Student: The target is a DnaA ATPase domain-containing protein from uncultured Veillonella sp., with this sequence: MNTNKNTESTMVSKVALEDNMKDAVADVSSRLRELDYNPMILHGKADRTGQFLEQLKVYEADTIANWNIMEITGDILAKEYTDSVTYGHVADFMERFVKIDRLIVTNFDYVLEQADELEQRAIVRIITALRQNMRQIILTIEDDVLAYEANAIQDMIDLLNNATEVGIK

The starting minibinder is: LTPEDIALQDQAEDNYLYLFFAKRKFPDASPATHDLFDRLDAAIKAFFSAPPGQYAPLQEDINRIKDELKGQIRRDQEEAARR

Backbone model:
Amino acid sequence: MNTNKNTESTMVSKVALEDNMKDAVADVSSRLRELDYNPMILHGKADRTGQFLEQLKVYEADTIANWNIMEITGDILAKEYTDSVTYGHVADFMERFVKIDRLIVTNFDYVLEQADELEQRAIVRIITALRQNMRQIILTIEDDVLAYEANAIQDMIDLLNNATEVGIK
Amino acid sequence: LTPEDIALQDQAEDNYLYLFFAKRKFPDASPATHDLFDRLDAAIKAFFSAPPGQYAPLQEDINRIKDELKGQIRRDQEEAARR
């Protein structure tokens, strides 16, 4: 009889990368373009995931030159949603995301650890809508994703269970 | 806000994201579809500007317009396929 404990401890699928960053960038690019691993979580220190994202941009320069790419930090994303509700600009806020081909949310740690329930619900809603419309999502985190289970709402946990974690040394 | 108010906000935000992706998917839509895009946009913006006591009837308007829009998109697609 299988126990439920084995499935409860795993929120995110993990994928091993190639040994060097150049080969790892090529592998990630292929997976992103096929939408196999969407959302993709880049797990590593901020300077390393930042370097990885820059090398990815260079690697993909010719193939996605015309893409609309948004990069935003998790704390700014959450704050801008809350400001949009407070000041009556929710429509303008939501409109920002519908034209993008790739959303990159750096410091997703903030969303998992610090964002309130309404902010998390909105961020999940945006990511889910983008994924359902075949747009790419990349999230960066520094810490172990499991460390955030206490603050994450259920819809966020469900989103992460469909994400693929890629470790960046 | 009550749990019911939060649920209606969620629906309005979902519907606004739907509207934008539908507009990108059908840029050459019929005039009737374009009119419904404009009506849906206005209805959702009215929701975002309203106090919570008005949320329920505003969401009913949004749902009705969204249903009309889906029907009109289907008619546009059927007409295009027959040409």

Tutor: The structures and binding effects here may be plausible, but all are computed rather than measured.

Student: Does the mutant with Y16F and F48R lose affinity for the target?

Tutor: Yes, a large loss is predicted. In the starting binder, Y16 rests against the target's A91, and F48 against V90 and A91. The mutant has no reliable bound structure. A charged arginine may suit that nonpolar patch poorly, but the lost tyrosine hydroxyl could matter too. We keep the starting design as the parent sequence.

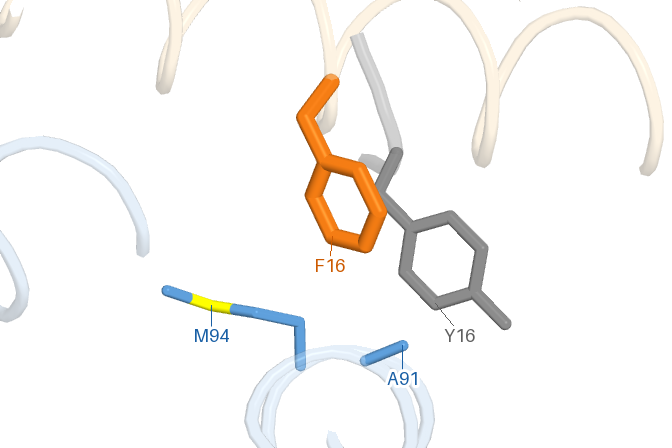
Y16F is shown near the target's A91 and M94, with the old side chain gray, the new one orange and target residues blue. Only one of the repeated predictions is pictured each time, with dashes for its possible hydrogen bonds; the description keeps to bonds found in a majority of the models.

Student: Tell me plainly whether E13Y with L17A helps or harms binding.

Tutor: It harms predicted binding greatly. The binder's E13 hydrogen-bonds to the target's Y81, forms a salt bridge with R125 and touches V90 and M94, while L17 lies against M94, R125 and A129. The mutant cannot be placed with confidence. Crowding by tyrosine or a gap left by alanine could be responsible, and neither replacement is kept.

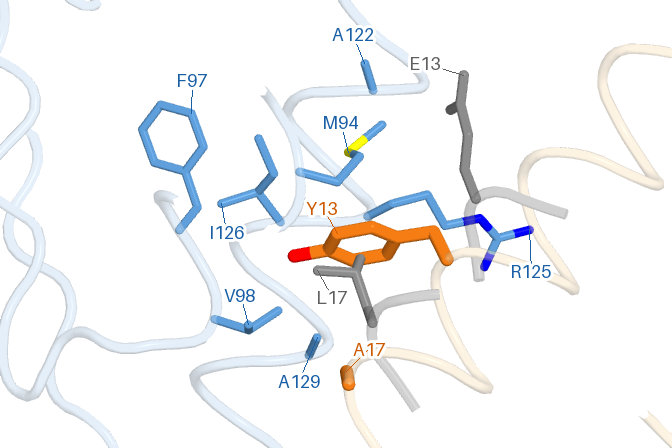
E13Y and L17A are shown with target residues including M94, R125 and A129.

Student: Characterise the effect of F21D with R24Q.

Tutor: Unfavourable: modelled binding suffers. The binder's F21 covers the target's V98, A129 and N133, and R24 hydrogen-bonds to the backbone of V98, close to the similarly charged R135. The mutant's placement is uncertain. Putting a charge where a ring covers largely nonpolar surface is plausibly costly, though R24Q may contribute. The parent sequence stays.

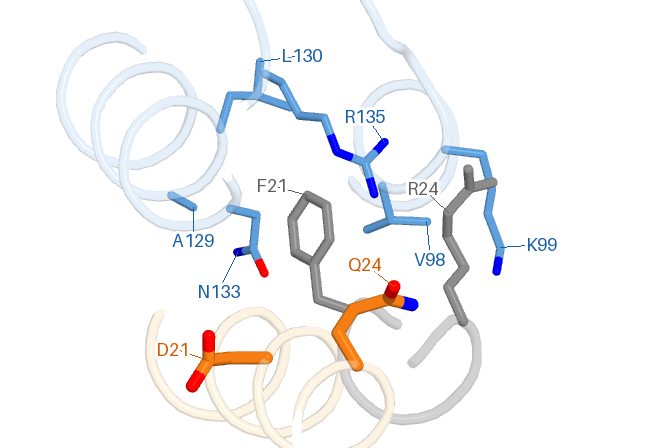
F21D and R24Q are shown with target residues including V98, A129, N133 and R135.

Student: What consequence does D10S have for binding?

Tutor: Binding is expected to become much weaker. The binder's D10 forms salt bridges with the target's R121 and R125, and with serine no convincing complex emerges. This lone replacement suggests that the arginines need a negative partner, so D10 stays.

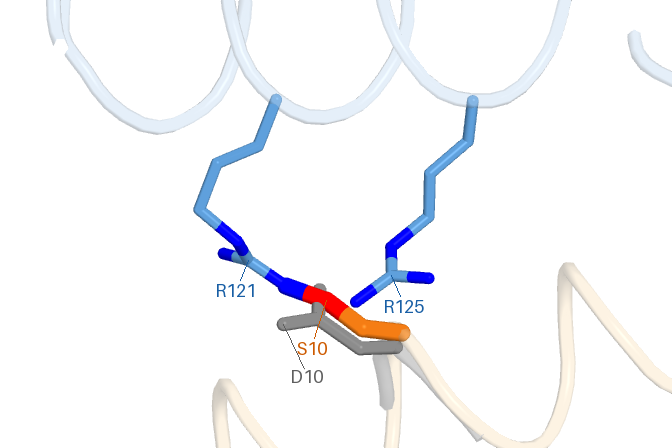
D10S is shown beside the target's R121 and R125.

Student: Does R24Y reduce how well the binder holds on?

Tutor: No, the predicted hold becomes firmer. The binder gives up R24's hydrogen bond to the target's V98 backbone, but Y24 settles against V98 and K99. Removing a positive charge near the target's R135 probably helps, as may the ring's packing. Although the binder's K45 and F48 lose touch with the target's A91, this mutant becomes the parent sequence.

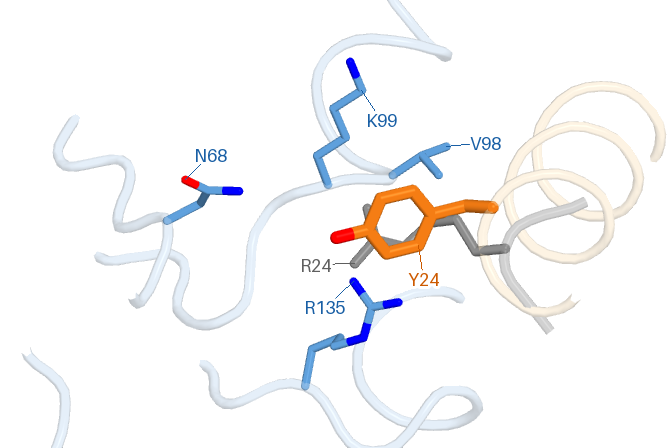
R24Y is shown with target residues including V98, K99 and R135.

Student: Does the Y16K mutant lose affinity?

Tutor: Yes, the computed loss is large. The binder's Y16 leans on the target's A91, whereas the lysine mutant finds no dependable binding position. That nonpolar spot probably offers little to compensate a charge. The replacement is dropped.

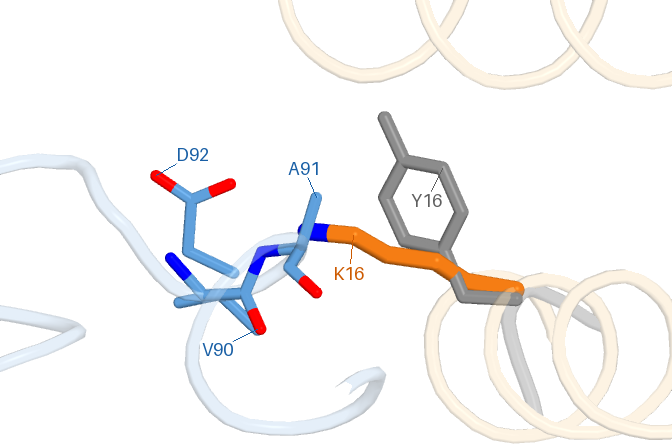
Y16K, laid onto the parent sequence's pose, is shown near the target's V90, A91 and D92.

Student: Does D14Y with F20Y help or harm?

Tutor: It does a great deal of harm in the prediction. The binder's D14 only grazes the target's R125, while Y14 lies against it and hydrogen-bonds to Q132. F20 contacts the target's A91, M94, E95 and V98, but Y20 keeps only E95 and V98. Losing a negative charge near R125 or fitting in an extra hydroxyl might be costly, though the contacts don't settle which. Neither is kept.

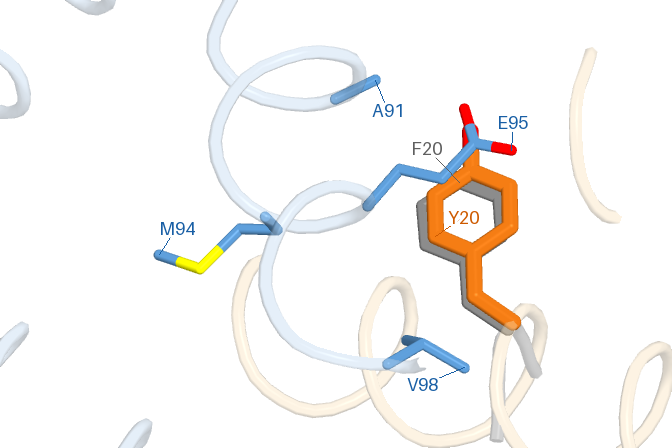
F20Y is shown with the target's A91, M94, E95 and V98.

Student: How would you characterise D10V with Y16H?

Tutor: Very unfavourable: predicted binding suffers badly, and no trustworthy arrangement remains. Valine cannot reproduce D10's salt bridges to the target's R121 and R125, and histidine puts a more polar ring where Y16 meets the target's A91. The first echoes D10S, but the two effects cannot be separated. The parent sequence stands.

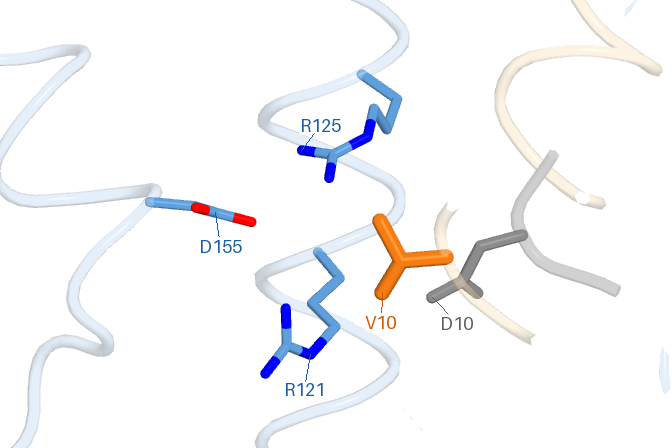
D10V is shown with the target's R121, R125 and D155.

Student: What follows from E13G with Y16W?

Tutor: Modelled binding becomes weaker. G13 loses the glutamate's bonds to the target's Y81 and R125, and only brushes V90 and M94. W16 extends beyond the target's A91 to V90 and M94, while the binder's L17 shifts from the target's A129 to I126. Glycine tends to destabilise helices, which could outweigh any benefit from tryptophan. Both are discarded.

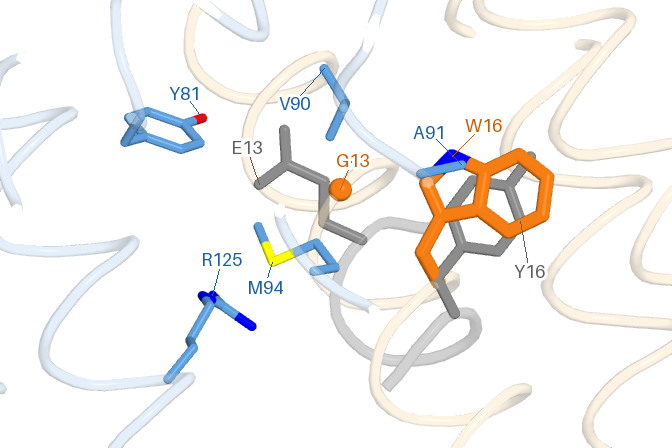
E13G and Y16W are shown with the target's Y81, V90, A91, M94 and R125.

Student: Does F20H loosen the binder's hold?

Tutor: No, the predicted hold is about the same. H20 keeps the target's V98 but loses A91, M94 and E95, while the binder's F48 regains A91. Apparently phenylalanine's broad coverage is not essential here. With no clear gain, the parent sequence keeps F20.

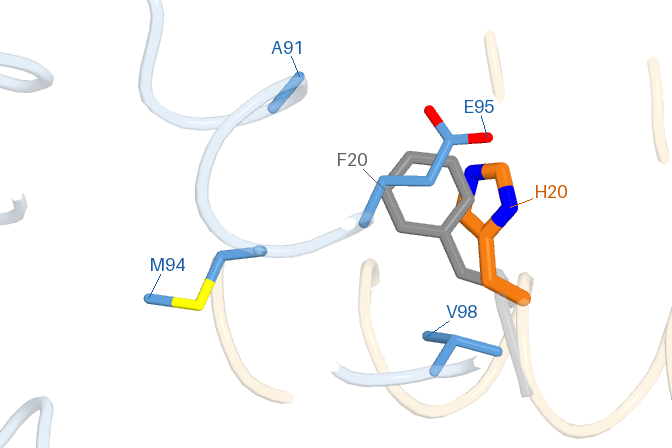
F20H is shown beside the target's A91, M94, E95 and V98.

Student: Does the mutant with Y16L and G53S lose affinity?

Tutor: No, it is predicted to gain affinity. Where Y16 touches the target's A91, L16 fits against V90, A91 and M94. Leucine plausibly suits this hydrophobic patch, though tryptophan reaches the same residues in a poorer mutant, so reach alone guarantees nothing. Position 53, in the binder's third helix, makes no lasting target contact with either residue, but serine could affect the fold. Both enter the parent sequence.

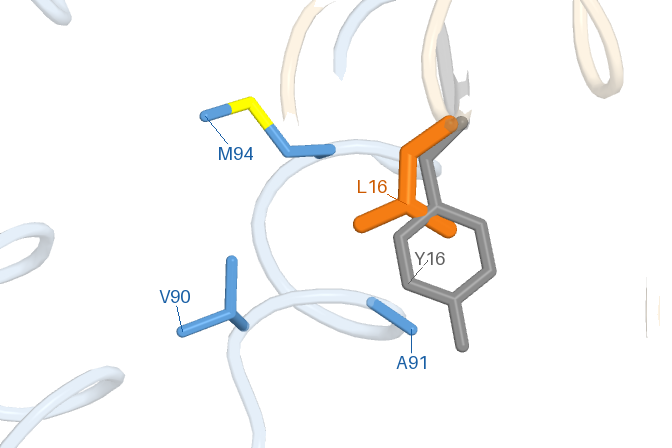
Y16L is shown with the target's V90, A91 and M94.

Student: Plainly, does E13T with F20L help or harm?

Tutor: It helps, according to the prediction. T13 still touches the target's R125, but gives up the salt bridge and the contacts with Y81, V90 and M94. L20 retains the target's M94, E95 and V98, losing A91. The binder's I6 now reaches the target's R121, and D10 comes near the target's negatively charged D155. These contacts don't readily explain the gain, but E13's polar bonds appear dispensable in this combination. Both are carried forward.

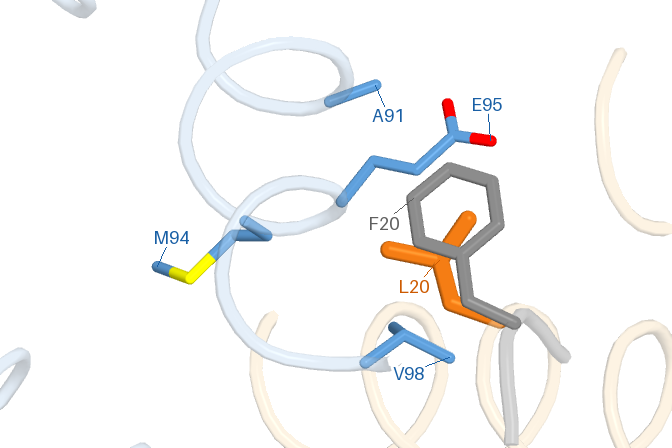
F20L is shown with the target's A91, M94, E95 and V98.

Student: Characterise the effect of Q9I with R83Q.

Tutor: Favourable: computed binding improves. Glutamine and isoleucine at binder position 9 both just skim the target's L118, and position 83, at the binder's tail, has no persistent contact before or after. The contacts leave this gain unexplained. Both join the parent sequence.

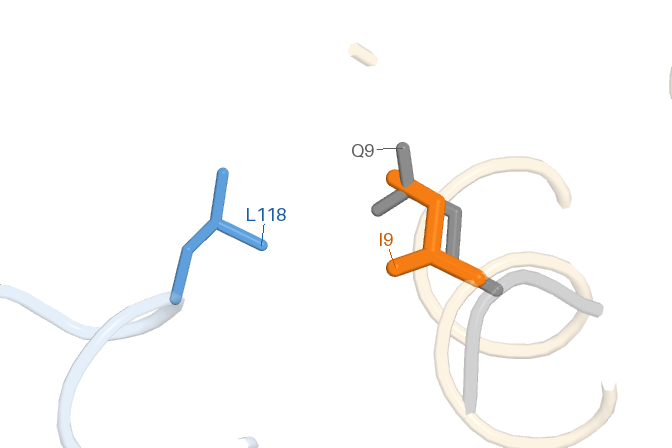
Q9I is shown near the target's L118.

Student: What consequence do D10I and F48V have?

Tutor: Predicted binding becomes much weaker. I10 lies against the target's L118, R121, A122 and R125, but the salt bridges are gone, and V48 loses F48's contact with the target's V90. The binder's I9 now meets the target's V85 and L118, while T13 trades R125 for a hydrogen bond to Y81. New packing seemingly cannot make up for aspartate's charge, although F48V may share the cost. Neither is adopted.

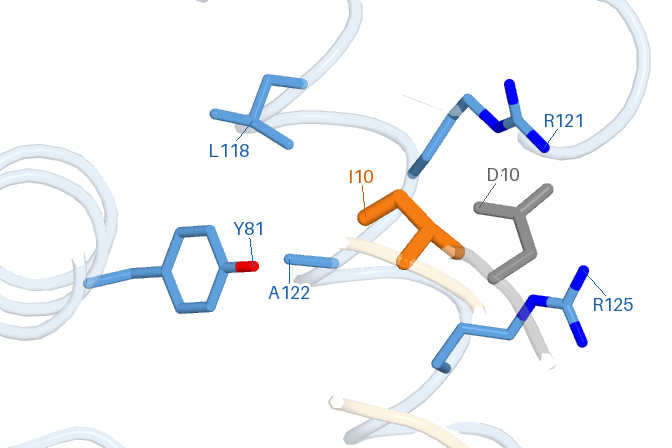
D10I is shown with the target's Y81, L118, R121, A122 and R125.

Student: Does P31A with I44L reduce the hold?

Tutor: No, the modelled hold is essentially unaffected. Both positions lie in the binder's second helix, without sustained target contact before or after, which fits a neutral result. The parent sequence is unchanged.

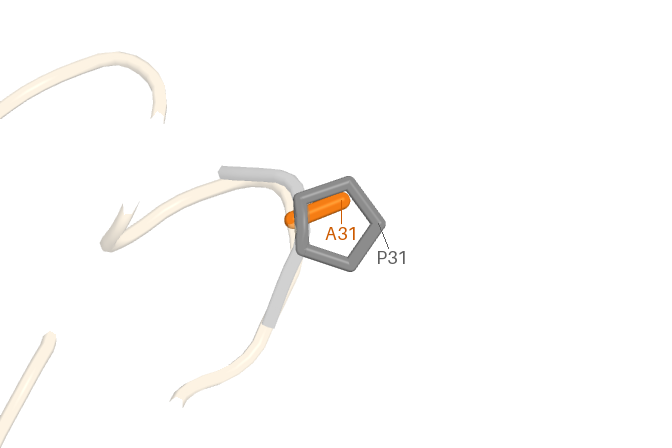
P31A is shown with no target residue close enough to be drawn.

Student: Which design is best overall?

Tutor: It carries Q9I, E13T, Y16L, F20L, R24Y, G53S and R83Q, has a confidently modelled interface, and is predicted to bind far better than the start. Its sequence is: LTPEDIALIDQATDNLLYLLFAKYKFPDASPATHDLFDRLDAAIKAFFSAPPSQYAPLQEDINRIKDELKGQIRRDQEEAARQ

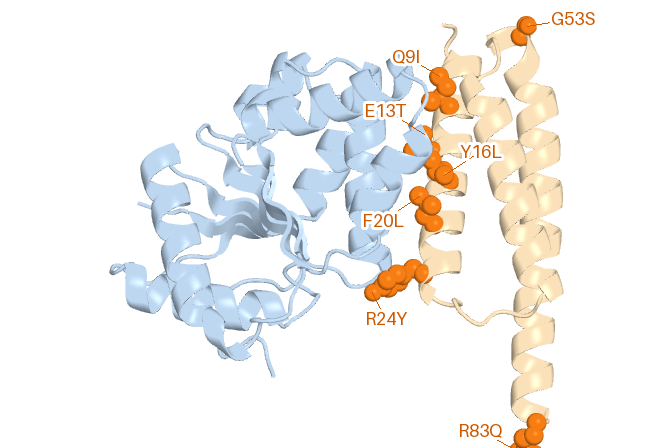
The final complex shows the target in pale blue and the binder in pale orange, with side chains that differ from the start as orange spheres.

Student: So what does this target want from a binder?

Tutor: The predictions favour one main helix offering a negative charge followed by a hydrophobic face. Binder D10 pairs with the target's R121 and R125, and every mutant lacking it fares far worse. D14 also pairs with R125, while an uncharged threonine serves at position 13.

Binder leucines 16, 17 and 20 surround the target's M94 and reach V90, A91, V98 and A129, though position 20 also tolerates histidine. F21 covers the target's V98, A129 and N133, and position 24 prefers tyrosine to arginine beside V98 and K99. At the edges, the binder's L1 and I6 meet the target's L118, and F48 meets V90.

The predictions argue against removing the charge at binder position 10, putting lysine at 16, or placing a positive charge near the target's R135. Shrinking L17, charging position 21, replacing F48 and using glycine at 13 or tyrosine at 14 also look risky, though that evidence comes only from paired replacements.